# Editing a minibinder against a response regulatory domain

The binder covered a patch of helix and loops on a response regulatory domain-containing protein, where exposed phenylalanines lay among aspartates and accessible backbone groups.

Target sequence: MNVMIVESRAELGALWMRHLQRQGYEVTLVMDQDAAIAALYQTDFDVIILDLVLEKGSAFAVADFASYRRPDARVIFVTNTSFFSDGSIFAHAPNACAFVQTETPPEDLAAMIEHYAAPR

Starting 93-residue minibinder: SREREKRNAAKYFLGFLLKIKGKSDEYRKFYKEILEDLKKGDLSFNEILDKIEKFLESKGEDEAAKIAENIFLYIKELFDNPKELYEVIEELL

Folding the sequences together gives this model.
């Protein structure tokens, strides 16, 4: 099962990556738009963990490309704000499945990934 | 296609704007101001983003302001001017 993490904060990305790797996921960690798009060309991801704020590039460009190139991939958005906590900003994005805050414990994130990546 | 990308970028920005619209009366007035700015085309994308960032920061919504900047990075790659963006948003409304 393939998971991509798009996160500019290296310590947070590494924390999530290690936790998910312990759960047996194949994890790709990238830090910006260009790297995320390159990875999407190379690999079918089951789940994409996408921070809405990137240091370089736009998370929205990544989300749109993912919906086009990898329409079966499920996108979990990550943010620091409750302003978007109901997920309404992504009502038109067919791949969007969840909206979580940065403080979400890694075990809760892993449980969400298991739900959305599960075959149904 | 470039047209699909434009519509999707506009949908992200519209979703952002609709969240602002629903916050309170003060936010609703700001929403209407931004729509009018887009329609008139008197301001650049950077000037409109600056207005959005300053408004949200004045409300303590600094992370929402960063999200707006991220949306505008994508929009500026796709649209030539704010009036072009307004035309797509109006169709979605």

All structures and binding effects here were computed, and confirming them would take experiments.

Binder helices 1 and 4 made most of the contacts, covering target Phe60, Asp64 and the loop bearing Phe83 and Phe84. Each variant was built on, and compared with, the best design so far.

## K11E + Y12R

Binder Lys11 rested on target His92, and Tyr12 on target Phe60 and Phe90. What these edits did to predicted binding was weaken it greatly. Glu11 only grazed His92, while Arg12 still met both phenylalanines, possibly at the cost of burying a charge.

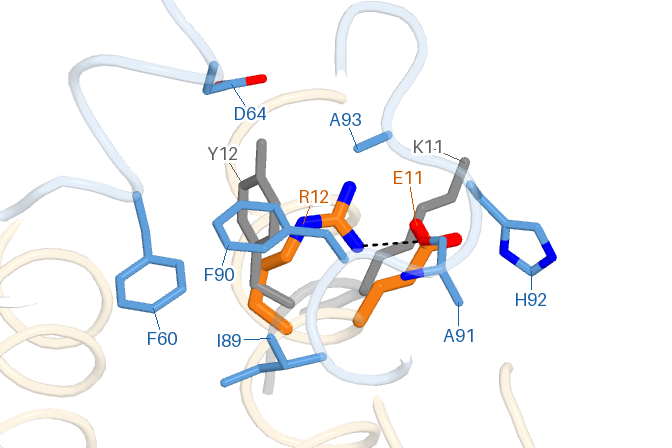
Y12R and K11E near target Phe60, Phe90 and His92, with old side chains gray, new ones orange and target residues blue. Only one of the repeated predictions is pictured each time, with dashes for its possible hydrogen bonds; a bond that most other predictions lack is treated as absent in the text.

## R4Y + I71F

Binder Arg4 formed a salt bridge with target Asp64 and leaned on Tyr68; binder Ile71 touched target Phe60. Following the edits, modelled binding was reduced. Both new rings kept the packing partners, but the salt bridge disappeared. That loss or crowding by Phe71 could have been responsible.

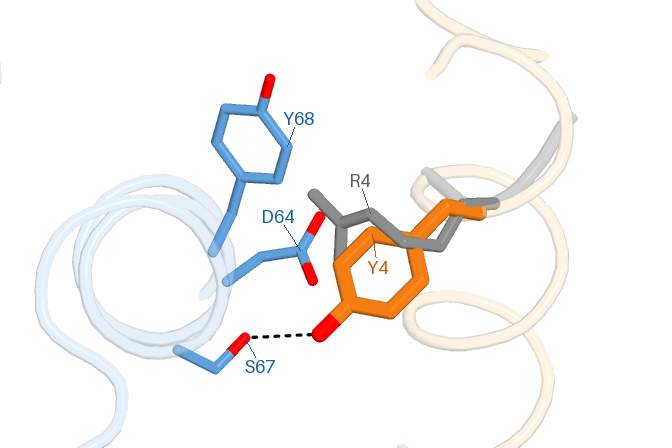
R4Y beside target Asp64, Ser67 and Tyr68.

## Y12F + E77Q

Binder Tyr12 lay against target Phe60 and Phe90, while Glu77 hardly reached target Gln33. With both edits, the complex showed improved predicted binding, and they were carried forward. Phe12 added contact with target His92, and Gln77 hydrogen-bonded to Gln33. The new bond may have helped, as may removing a hydroxyl from nonpolar surroundings.

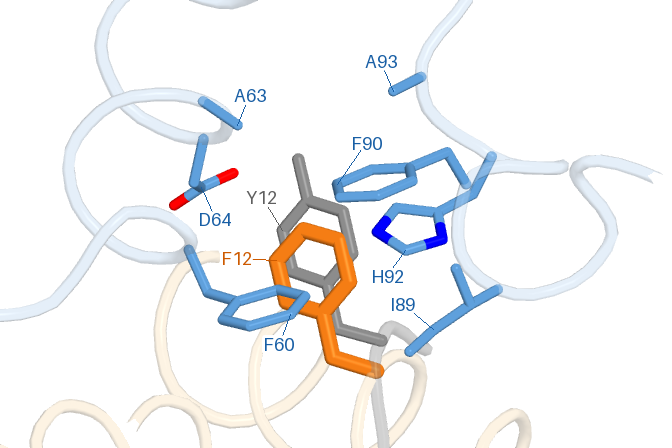
Y12F among target Phe60, Phe90 and His92.

## E5I + Y74F

Binder Glu5 sat near the like charge of target Asp64. Binder Tyr74 hydrogen-bonded to that aspartate and covered target Phe60 and Ala61. The predicted effect was weaker binding. Ile5 scarcely met Asp64, Phe74 kept its packing without the bond, and binder Asn8 stopped packing against Asp64. Neither edit could be blamed alone.

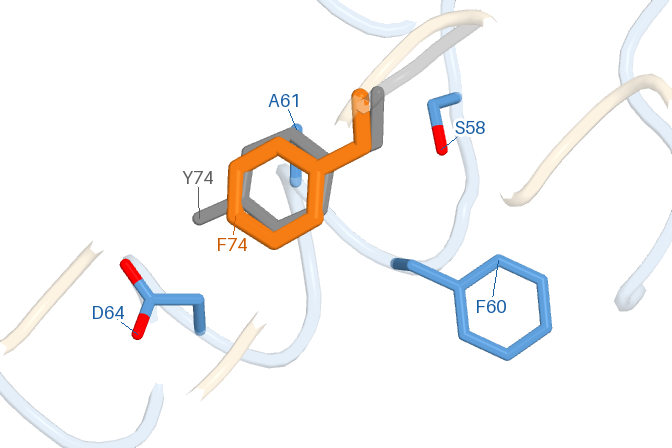
Y74F against target Phe60, Ala61 and Asp64.

## F12L + L73D

Binder Phe12 touched target Phe60, Phe90 and His92, whereas Leu73 only brushed target Gly57 and Ser58. Following these edits, computed binding was sharply reduced. Leu12 traded His92 for target Ile89, and Asp73 remained peripheral. Losing aromatic packing was a plausible cause, though aspartate also tends to destabilize helices.

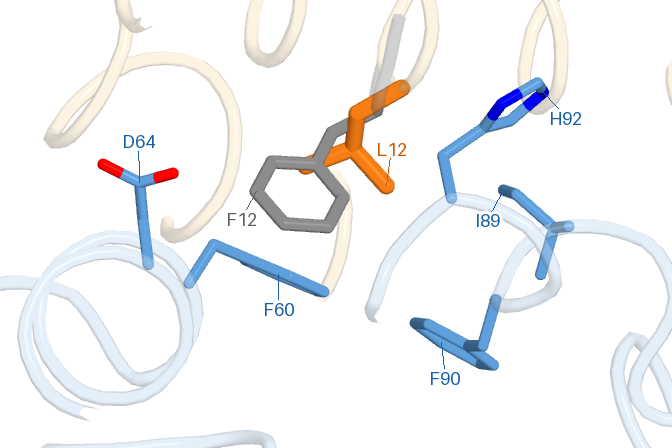
F12L near target Phe60, Ile89 and Phe90.

## F12L + N70H

Binder Phe12 sat among the target's rings, and Asn70 hydrogen-bonded to the backbone of target Leu54 and Ala59. After the edits, the modelled complex showed badly impaired binding. Leu12 again lost target His92, and His70 gained target Val53 but dropped the Ala59 bond. Either loss may have mattered.

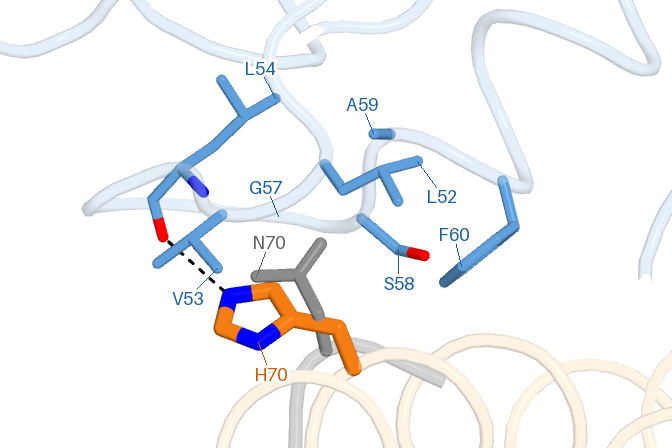
N70H beside target Val53, Leu54 and Ala59.

## I67K + Q77L

Binder Ile67 nestled among target Leu52, Phe60 and Phe84, and Gln77 bonded to target Gln33. What this pair did to expected binding was weaken it severely. The binder could not be placed reliably, leaving its contacts unknown. Lysine probably suited the hydrophobic site poorly, and leucine's side chain could not hydrogen-bond.

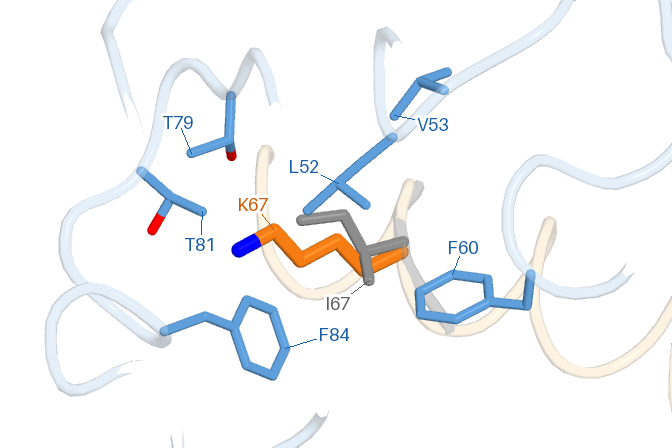
I67K overlaid on the earlier design's pose, near target Leu52, Phe60 and Phe84.

## E5F + K23G

Binder Glu5 faced target Asp64, and Lys23 lay on target Phe83. Following the edits, predicted binding was essentially unaltered, and neither was kept. Phe5 packed against Asp64 and target Tyr68, while Gly23 and binder Ile20 lost Phe83. Gains and losses may have cancelled.

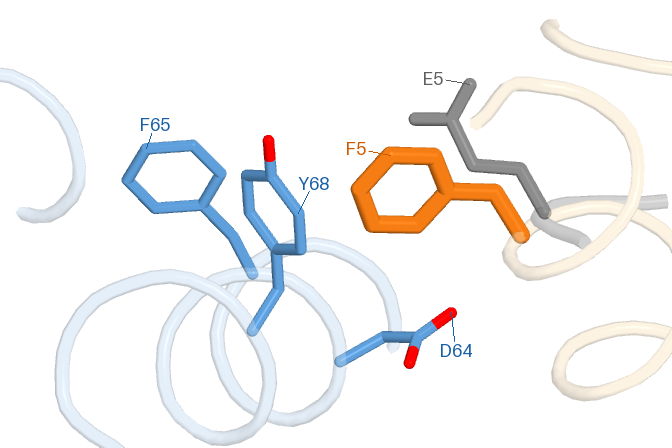
E5F next to target Asp64 and Tyr68.

## N8T + F16M

Binder Asn8 bonded to target Asp64 and touched His92; binder Phe16 met target Phe84. The edited complex showed about the same computed binding, so the best design so far stood. Thr8 touched Asp64 without bonding, and Met16 retained Phe84, suggesting that another hydrophobic side chain could serve there.

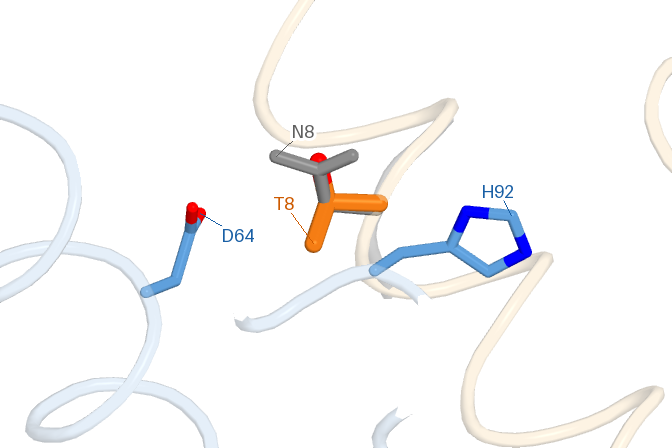
N8T near target Asp64 and His92.

## K11A + N70Y

Binder Lys11 contacted target His92, and Asn70 held the target backbone at Leu54 and Ala59. The edits were predicted to weaken binding greatly. Ala11 still reached His92, while Tyr70 added packing but lost the Ala59 bond. As with histidine, a ring may have fitted this loop poorly, although neither was tested alone.

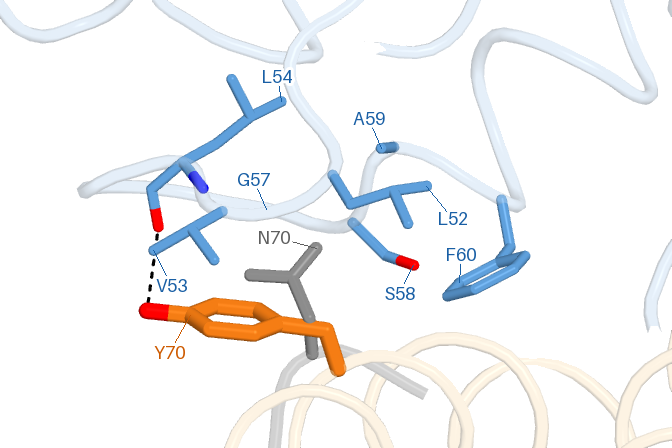
N70Y along target Val53, Leu54 and Ala59.

## F12L + A64L

Binder Phe12 contacted target Phe60, Phe90 and His92, and Ala64 touched target Phe83. Following these edits, modelled binding was much reduced. Leu12 lost Phe90, Leu64 kept Phe83, and binder Phe16 shifted from target Phe84 to Phe83. Three large setbacks sharing F12L implicated the missing ring, though each included another edit.

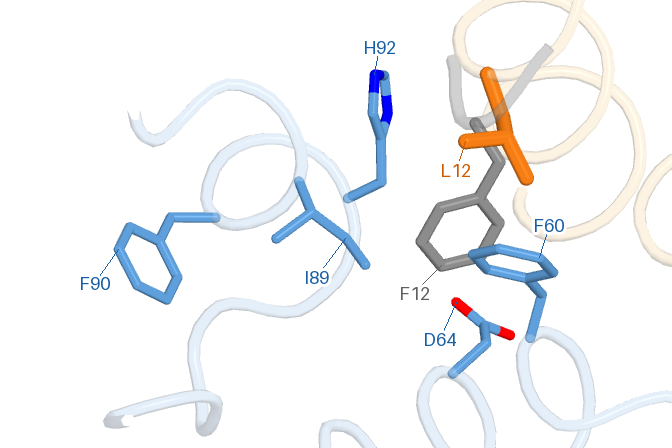
F12L among target Phe60, Phe90 and His92.

## F12W + E63T

Binder Phe12 occupied the same aromatic site, and Glu63 lay against target Asn80 and Thr81. Afterward, the complex showed impaired predicted binding. Trp12 reached target Phe77 and Ala93 and bonded to Asp64 while losing His92; Thr63 bonded to Asn80. These richer contacts did not explain the decline.

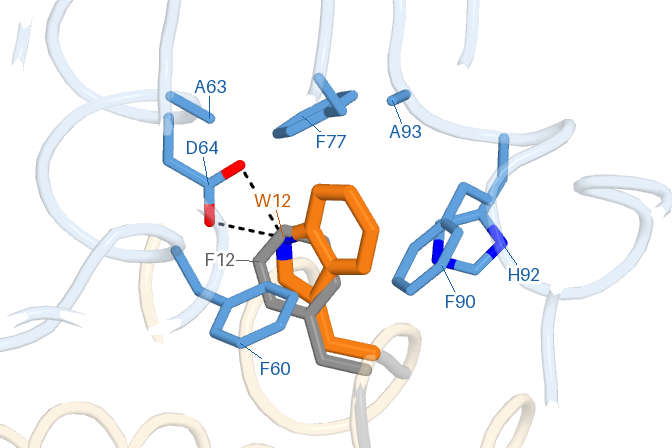
F12W near target Phe60, Asp64, Phe77 and Phe90.

## R4E + F16D

Binder Arg4 paired with target Asp64, and Phe16 rested on target Phe84. What the edits did to computed binding was weaken it drastically. No dependable bound structure emerged. Glu4 would likely have repelled Asp64, while Asp16 would have set a charge against a nonpolar ring.

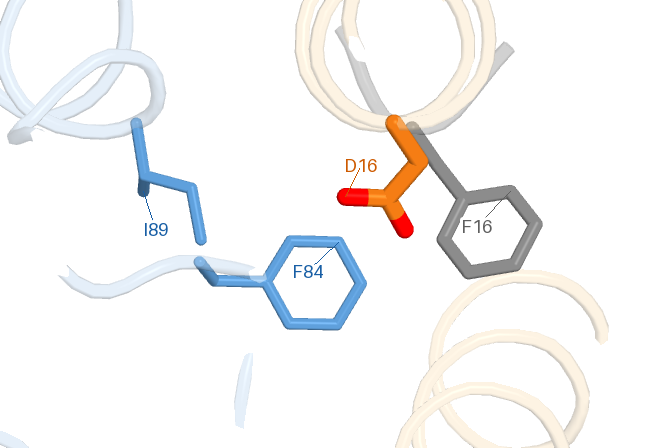
F16D with target Phe84 and Ile89.

## I71T + Q77K

Binder Ile71 touched target Phe60, and Gln77 bonded to target Gln33. Following the edits, predicted binding fell steeply. Neither replacement held a stable target contact. Threonine was probably too small and polar for Phe60, and lysine a poor substitute for the amide.

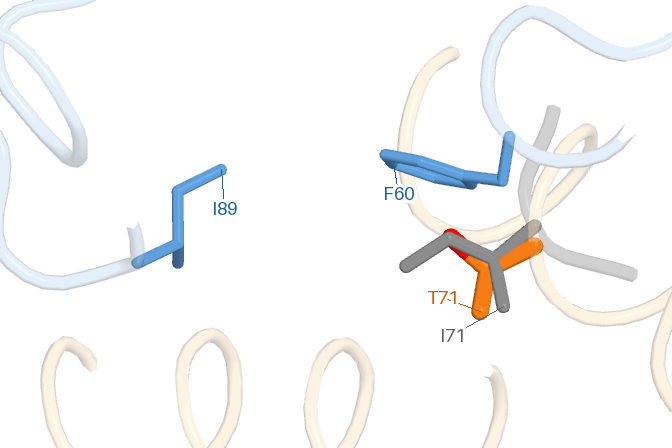
I71T near target Phe60 and Ile89.

## N8S + K19S

Binder Asn8 bonded to target Asp64. Binder Lys19 lay across target Phe83 and Phe84 and formed a salt bridge with Asp86. With these edits, the modelled complex showed improved binding, and both were kept. Ser8 retained its bond, and Ser19 hydrogen-bonded to Asp86 while still touching Phe84. Binder Lys23 and Leu56 made new contacts with Phe83, so shorter side chains may have let that loop settle closer.

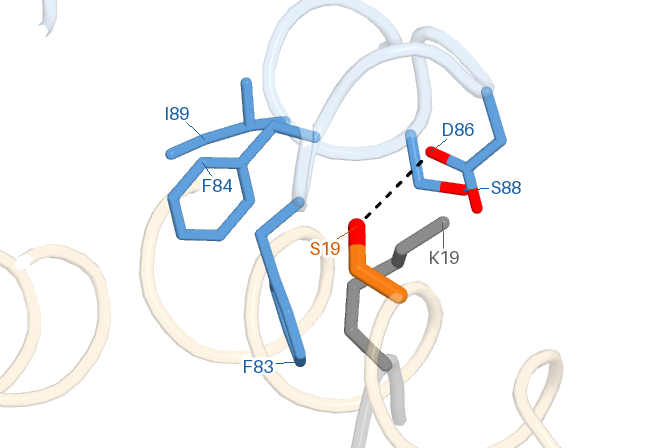
K19S beside target Phe83, Phe84 and Asp86.

## N70Q + Y74F

Binder Asn70 bonded to the backbone of target Leu54 and Ala59, and Tyr74 to target Asp64. The predicted effect was stronger binding, and both edits were kept. Gln70 preserved those backbone bonds, added one to target Gly57, and packed along target Leu52, Val53 and Leu54. Phe74 kept its packing but lost the Asp64 bond. The longer amide plausibly fitted the loop better, but no variant separated the two edits.

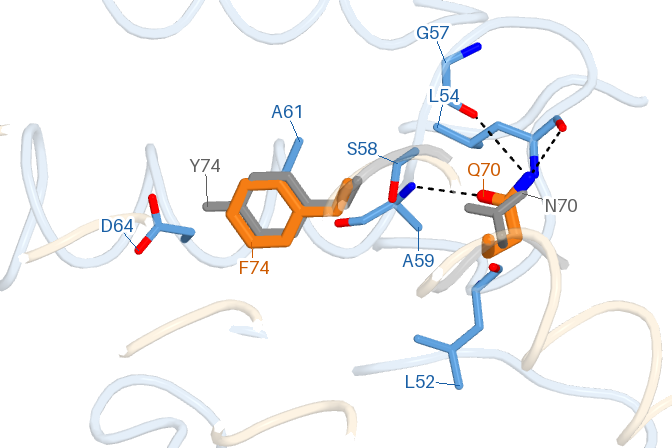
N70Q and Y74F near target Leu54, Gly57, Ala59 and Asp64.

## The resulting design and what the target favored

The overall best carried N8S + Y12F + K19S + N70Q + Y74F + E77Q and was predicted to bind far better than the start.

Final sequence: SREREKRSAAKFFLGFLLSIKGKSDEYRKFYKEILEDLKKGDLSFNEILDKIEKFLESKGEDEAAKIAEQIFLFIKQLFDNPKELYEVIEELL

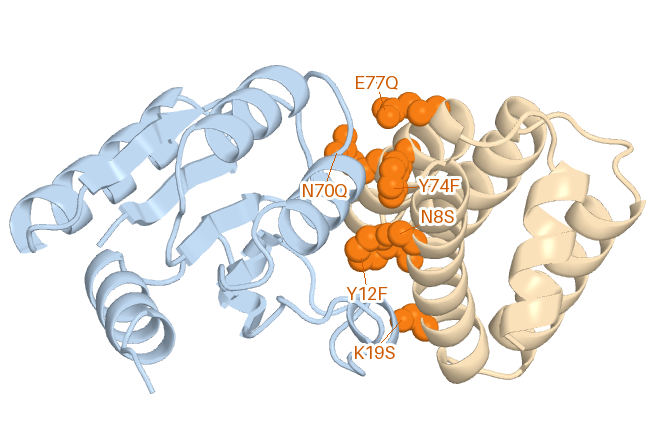
The final complex, with the target pale blue, the binder pale orange and side chains changed from the start as orange spheres.

Because edits came in pairs, preferences at single positions remained inferences. The predictions favored a hydrophobic center over target Phe60 and Phe84, built from binder Phe12, Ile67 and Ile71, a ring at 74, and phenylalanine or methionine at 16.

Around it, they favored well-matched polar groups: binder Gln70 along the target backbone from Leu54 to Ala59, Gln77 at target Gln33, Ser19 at target Asp86, and Arg4 and Ser8 at target Asp64. They disfavored variants with charges at binder positions 12, 16 or 67, leucine or tryptophan at 12, rings at 70, threonine or phenylalanine at 71, or loss of the Arg4 salt bridge.